The binder covers the long N-terminal helix of a DUF1093 domain-containing protein from Enterococcus. This surface is largely hydrophobic, with leucines, isoleucines and valines leading into a cluster of aromatic rings and a lysine.

The target sequence is: MKKILVTLGMLILAVGGYFGYKYYANTYQAVTAYALTPEKVPTAHQTVDQSGNKIDGWTSYDYTFEFIKQNGEKEIMTYELSGENVTPFAPNTLIKAEISHTRIVSGPNEIKQSEIPATILAELE

The starting design, a helical minibinder of 93 residues, is: SLKERIRNFDPKDFSKENLKEAFSLMYETLKIIKDEAPDEFDEEFVEALEDALRALAEAIAGGEVPDFDAEDKIFLSTLLEKIKDLILDYLDQ

In silico complex, binder last:
Amino acid sequence: MKKILVTLGMLILAVGGYFGYKYYANTYQAVTAYALTPEKVPTAHQTVDQSGNKIDGWTSYDYTFEFIKQNGEKEIMTYELSGENVTPFAPNTLIKAEISHTRIVSGPNEIKQSEIPATILAELE
Amino acid sequence: SLKERIRNFDPKDFSKENLKEAFSLMYETLKIIKDEAPDEFDEEFVEALEDALRALAEAIAGGEVPDFDAEDKIFLSTLLEKIKDLILDYLDQ
């Protein structure tokens, strides 16, 4: 009787551990990825916090990027560019970020054509 | 009942709702383990696992389902199927 419960406990640990690892990898393990900014610059809007309250003096630009990872896989990510004196990305600008499966961990930053693998650049264009 | 919920559980369904049910069933199973086999697992360890399962269930409820490939699904469905079978075996005694 207790042997069945011990086996159940170990199996539940394995499931929980695997899920926990996948959540960690999806959130904190980032890979380098590249995208082009949109042809049309997003419309500026008032920055709001998570409660919907205005952040005075801040402006936001909402982006949706199709990133191509170094391994060739694609991910669609949203990004809010915000701040007091923020300038939106120019149209069709090459950008680089570190992304996980769920979010942008670092960046995005404008880069030059020489800084992106040729195979990825070909897919972006 | 718990037994009926376990019988109806599909270990190969990776929908958000089914994953929530999977964690709920495992959480209830850990309660049984605490009550029926307290000497076999460190109580602090079981409580930590319960907290982790609850946190994962809450993350799934918020729409943060991990990206699973085919290998992930085969591995997890195998484990979930074994868990289902063992729980039913235990409850049928």

All structures and outcomes here are computed rather than measured, with each substitution judged by how favorable the predicted interface looks. Substitutions are always in the binder, and each variant is compared with its parent, the best design up to that point.

## Variant 1: positions 41, 86 and 93

Valine in place of Phe41, isoleucine in place of Leu86 and leucine in place of Gln93 leave computed binding about the same. The smaller Val41 trades the target's Val6 and Gly9 for Leu5, Ile86 keeps target Thr7 and Leu8 but loses Ile4, and Leu93 leaves target Met1. This end seems tolerant of rearranged hydrophobic packing. The starting design remains the parent.

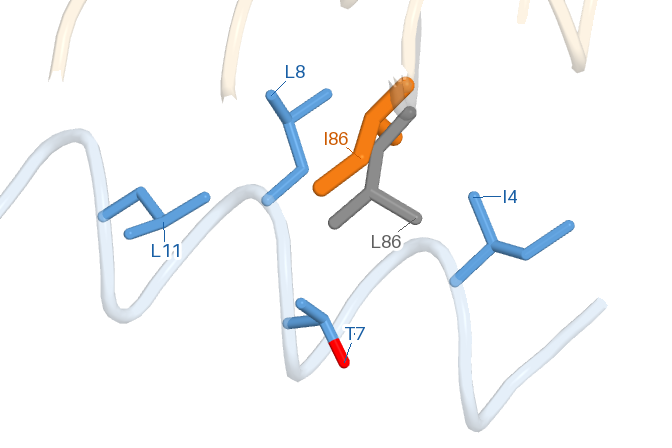
Isoleucine (orange) in place of Leu86 (gray), with target Ile4, Thr7, Leu8 and Leu11 (blue). Only one of the repeated predictions is pictured each time, with dashes for its possible hydrogen bonds; the text follows the consensus of the predictions, so the two can differ.

## Variant 2: positions 67, 76 and 86

With serine in place of Asp67, histidine in place of Leu76 and glutamine in place of Leu86, the design is predicted to bind more weakly and is dropped. It cannot be placed reliably on the target. The leucines had covered target Tyr18, Phe19, Ile4, Thr7 and Leu8, so polar replacements plausibly suit these surfaces poorly.

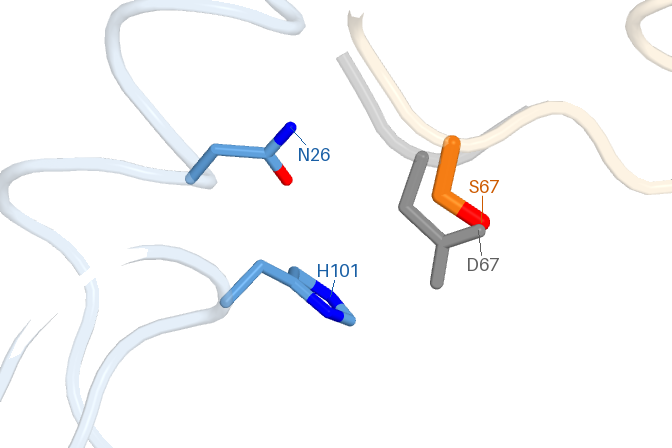
Serine in place of Asp67, overlaid on the parent's pose, with target Asn26 and His101.

## Variant 3: positions 64, 67 and 72

Phenylalanine in place of Glu64, asparagine in place of Asp67 and glutamate in place of Asp72 raise computed binding, giving a new parent. Phe64 keeps a backbone hydrogen bond to target Tyr23 and adds packing against Tyr23 and Glu98. Where Asp67 only grazed the helix, Asn67 rests on target Tyr79 and Ile104 and hydrogen-bonds to the backbone of Ile104 and Val105. Nearby, binder Val65 pairs its backbone with that of target Gly107.

Glu72 preserves the aspartate's hydrogen bond to target Tyr18 and salt bridge to Lys22. The gain probably comes from the loop engaging a target strand as well as the helix, though no substitution is isolated.

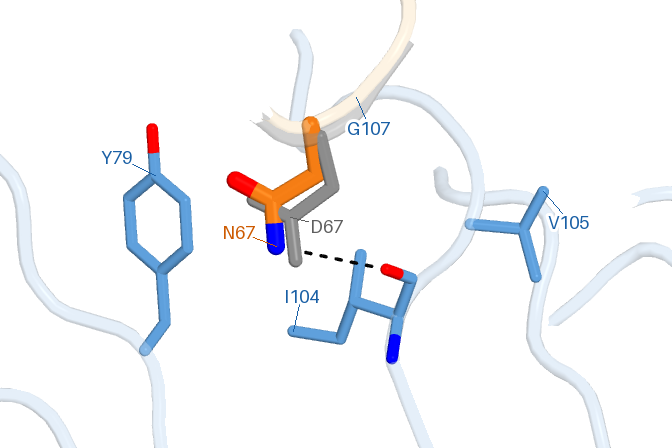
Asparagine in place of Asp67, the old binder overlaid on the new pose, with target Tyr79, Ile104, Val105 and Gly107.

## Variant 4: positions 26 and 72

Isoleucine in place of Met26 and aspartate in place of Glu72 send computed binding far down, so the parent stays. No reliable pose emerges. Branched isoleucine may fit poorly where methionine lay on target Ile12 and Val15, or the shorter acid may reach Tyr18 and Lys22 less easily, although aspartate managed both in the starting design.

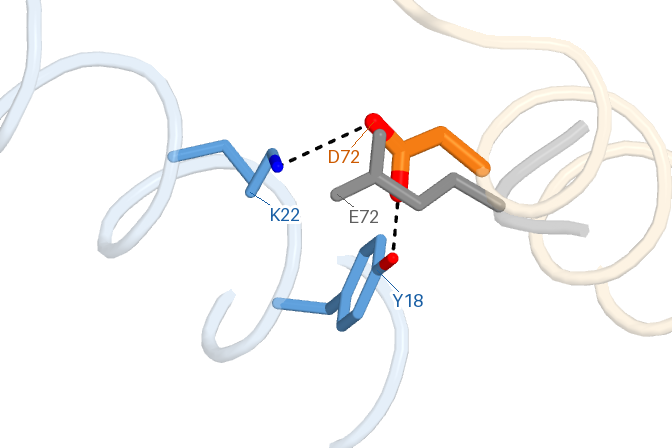
Aspartate in place of Glu72, with target Tyr18 and Lys22.

## Variant 5: position 93

Glutamate in place of Gln93 makes no real difference to predicted binding and is not kept. The glutamate settles against target Met1, which glutamine only brushed, while binder Phe75 loses target Tyr18. The binder's last residue appears to matter little.

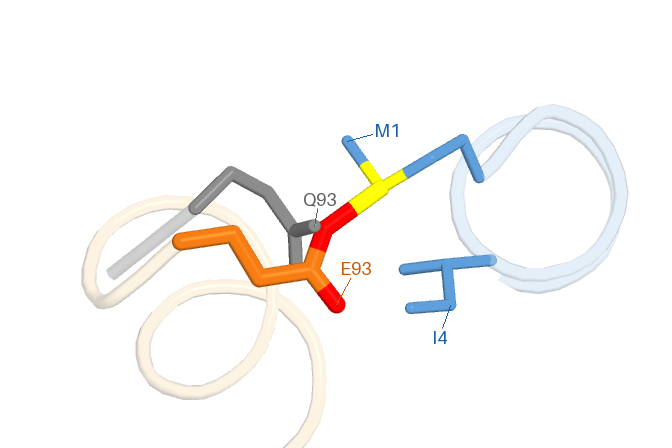
Glutamate in place of Gln93, with target Met1 and Ile4.

## Variant 6: position 19

With lysine in place of Leu19, computed binding goes down, and the parent stands. Leucine lay against target Phe19, whereas lysine finds no lasting partner, and binder Val65 loses its bond to target Gly107. A charged side chain is probably poor cover for that ring.

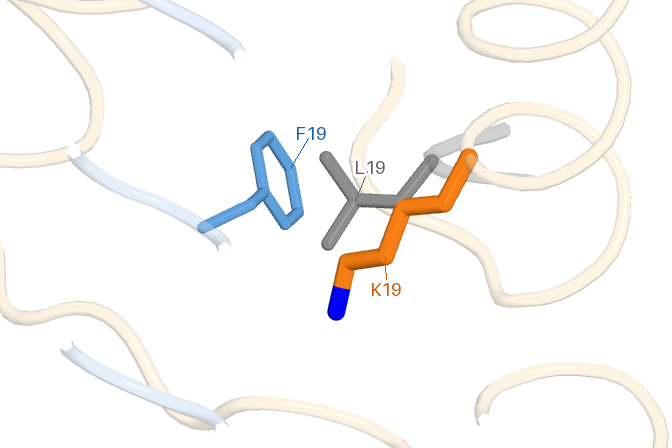
Lysine in place of binder Leu19, with target Phe19.

## Variant 7: positions 59 and 73

Isoleucine in place of Ala59 and methionine in place of Lys73 leave predicted binding essentially level, and neither is retained. Ile59 touches target Tyr23 as alanine did. Met73 gives up the lysine's packing on target Trp58 and its hydrogen bond to the Ser82 backbone. Those contacts may be dispensable, or offset by new packing elsewhere.

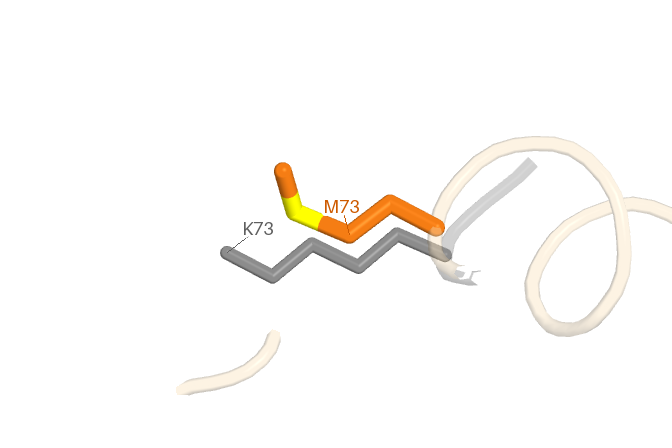
Methionine in place of Lys73, the old binder overlaid on the new pose, with no target residue close enough to draw.

## Variant 8: positions 41, 63 and 68

The variant with glutamine in place of Phe41, tyrosine in place of Gly63 and glutamine in place of Phe68 is predicted to bind more weakly and is set aside. Gln41 loses target Val6 and Gly9, and Tyr63 lacks glycine's backbone hydrogen bond to target Asn109. Gln68 reaches only target Tyr18, where the ring also covered Phe19 and Lys22. Any of these losses could contribute.

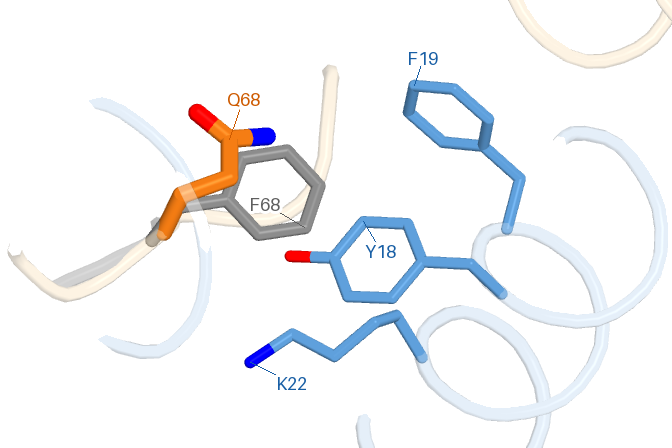
Glutamine in place of Phe68, with target Tyr18, Phe19 and Lys22.

## Variant 9: positions 37 and 56

With isoleucine in place of Ala37 and methionine in place of Leu56, the design is predicted to bind more tightly and becomes the parent. Alanine reached only target Leu5, while the larger isoleucine spans Lys2, Leu5 and Val6. Met56 keeps target Phe19 and Tyr23 but loses Gly16. Binder Phe64 also shifts, leaving target Glu98 and gaining Lys22 and Asn26. Fuller coverage of the helix is a likely reason, with neither substitution tested alone.

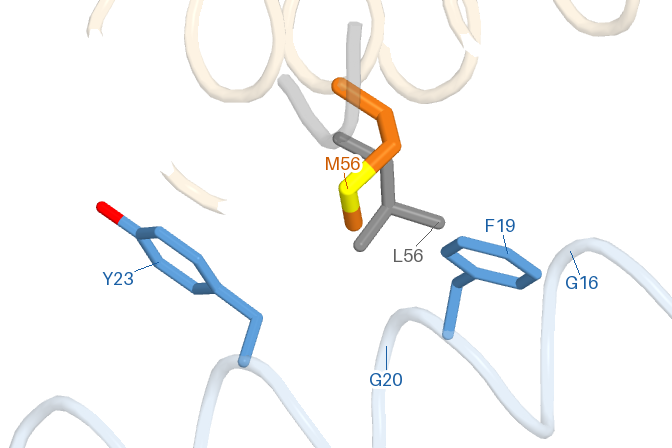
Methionine in place of Leu56, with target Gly16, Phe19, Gly20 and Tyr23.

## Variant 10: position 44

Alanine in place of Glu44 makes computed binding go up and is carried forward. Neither residue holds a contact with the target. Elsewhere, binder Phe23 gains target Gly16 while binder Met26 and Thr29 lose some packing, so the contacts do not explain the result. Alanine's preference for helices might help the binder's own fold.

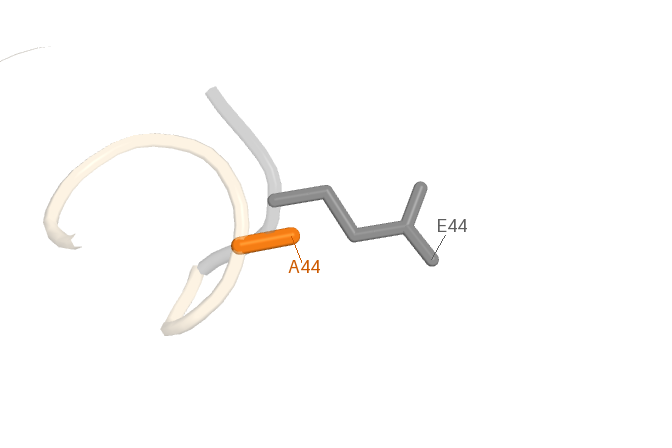
Alanine in place of Glu44, with no target residue close enough to draw.

## Variant 11: positions 12, 23 and 74

Arginine in place of Lys12, histidine in place of Phe23 and glutamate in place of Ile74 lower computed binding sharply, and all are discarded. Each loses its target partners: position 12 the salt bridge to Glu84, position 23 the packing on Gly16 and Phe19, and position 74 that on Ile55 and Trp58. Making two hydrophobic contact residues polar could account for much of the fall.

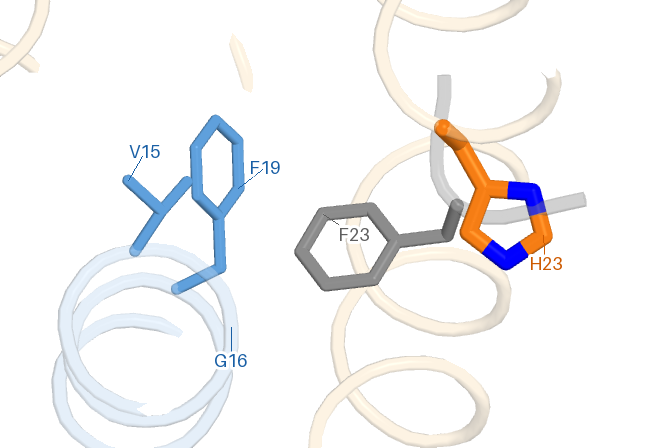
Histidine in place of Phe23, with target Val15, Gly16 and Phe19.

## Variant 12: position 68

With only valine in place of Phe68, the design is predicted to bind far more weakly, so phenylalanine stays. The ring spanned target Tyr18, Phe19 and Lys22, while valine scarcely reaches Tyr18. Binder Ile60 also loses target Phe19, and binder Asp69 its hydrogen bond to target Gln50. Hydrophobicity alone seems insufficient here, and the poorer coverage by glutamine earlier likewise suggests a need for a broad ring.

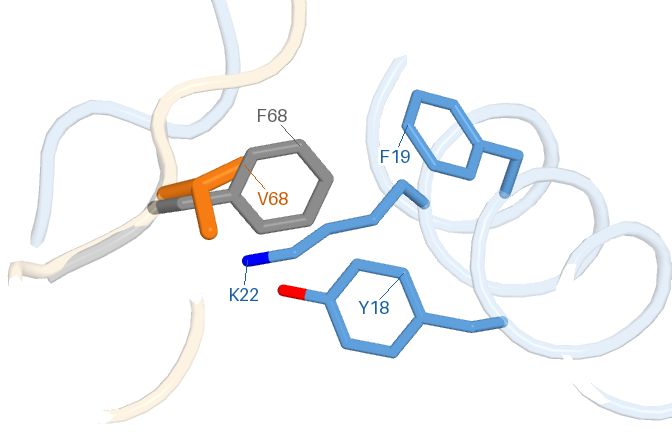
Valine in place of Phe68, with target Tyr18, Phe19 and Lys22.

## Variant 13: positions 57, 64 and 87

Arginine in place of Ala57, glutamate in place of Phe64 and phenylalanine in place of Ile87 bring a large drop in computed binding and are not kept. Position 57 remains out of contact, and position 87 still meets target Leu8. Glu64 is the likeliest cause, since it retains only Tyr23 from the ring's target patch of Lys22, Tyr23, Asn26 and Ser106.

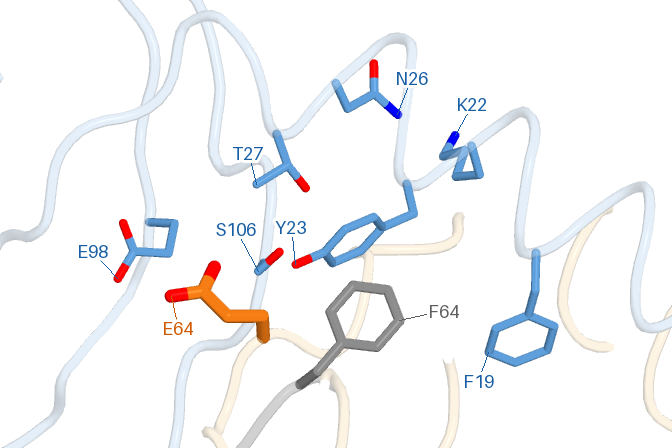
Glutamate in place of Phe64, with target residues including Lys22, Tyr23, Asn26 and Ser106.

## Variant 14: positions 64 and 82

With leucine in place of Phe64 and arginine in place of Lys82, computed binding goes down steeply, leaving the parent unchanged. Arg82 makes fuller contact with target Leu11 than lysine did. Leu64 has a backbone hydrogen bond to target Tyr23 but none of the ring's packing, and binder Asn67 stops resting on target Ile104. An aliphatic side chain apparently cannot stand in for the flat ring.

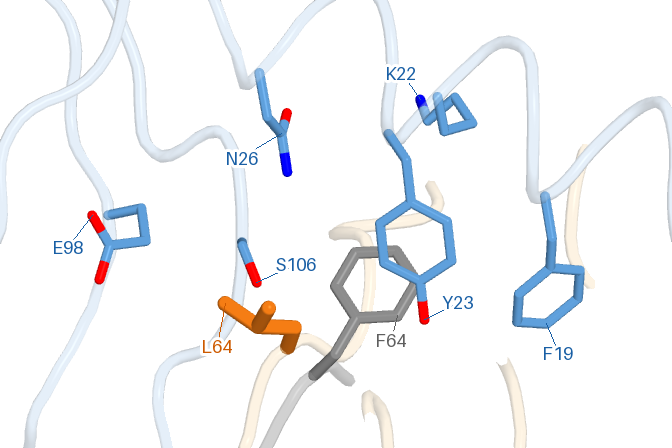
Leucine in place of Phe64, with target residues including Lys22, Tyr23, Asn26 and Ser106.

## Variant 15: positions 64, 72 and 73

Glutamate in place of Phe64, aspartate in place of Glu72 and histidine in place of Lys73 give a design predicted to bind much more weakly, and it is dropped. Its placement is too uncertain to read contacts from. The substitutions remove the ring beside target Tyr23 and alter the partners of target Tyr18, Lys22 and Trp58, so several losses may add up.

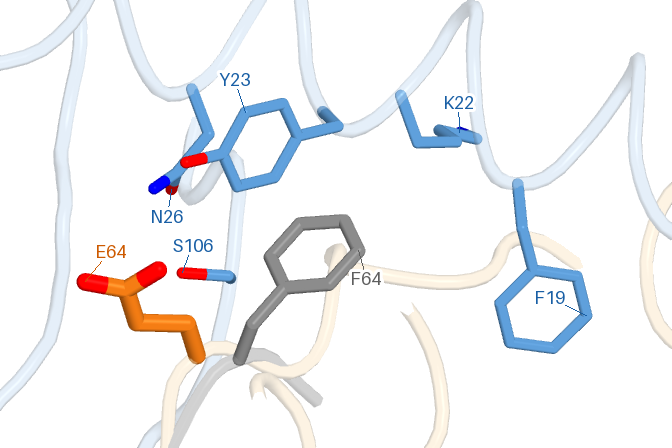
Glutamate in place of Phe64, overlaid on the parent's pose, with target Phe19, Lys22, Tyr23, Asn26 and Ser106.

## Variant 16: positions 64, 68 and 83

Given aspartate in place of both Phe64 and Phe68, and leucine in place of Ile83, computed binding falls a long way, and the parent is retained. There is no dependable pose. Ile83 had covered target Leu8, Leu11 and Ile12, but that exchange is conservative. Trading two rings for small acids beside the target's aromatic cluster is the more probable cause.

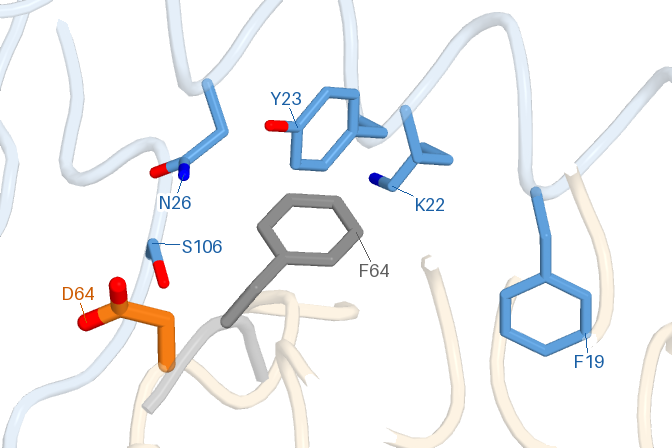
Aspartate in place of Phe64, with target Phe19, Lys22, Tyr23, Asn26 and Ser106.

## What the predictions favor

The best design is variant 10, predicted to bind far more tightly than the start. It carries the new residues Ile37, Ala44, Met56, Phe64, Asn67 and Glu72.

Its sequence is: SLKERIRNFDPKDFSKENLKEAFSLMYETLKIIKDEIPDEFDEAFVEALEDALRAMAEAIAGGFVPNFDAEEKIFLSTLLEKIKDLILDYLDQ

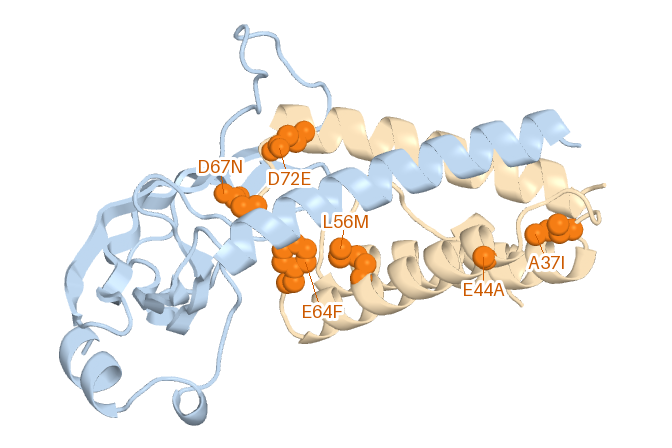
The final complex, with the target pale blue, the binder pale orange and side chains that differ from the start as orange spheres.

The predictions favor a binder that lines the target helix with hydrophobic side chains. Binder Leu19, Phe23, Met56 and Ile60 surround target Phe19, while binder Met26, Ile33, Leu79, Leu80, Ile83 and Leu86 cover the aliphatic stretch. They also favor a loop that reaches the neighboring strand, with binder Val65 and Asn67 hydrogen-bonding to its backbone.

That loop does best with phenylalanine at 68, shown by a single substitution, and at 64, inferred from several combined ones. Beside it, the best design has Glu72 pairing with target Tyr18 and Lys22, and hydrophobic Ile74 against target Ile55 and Trp58. Away from the interface, alanine is preferred to glutamate at 44.

The changes to avoid are smaller or charged replacements for the two loop rings, and polar residues in the hydrophobic shell around target Phe19. Binder positions near the tip of the target helix, such as 93, appear more forgiving.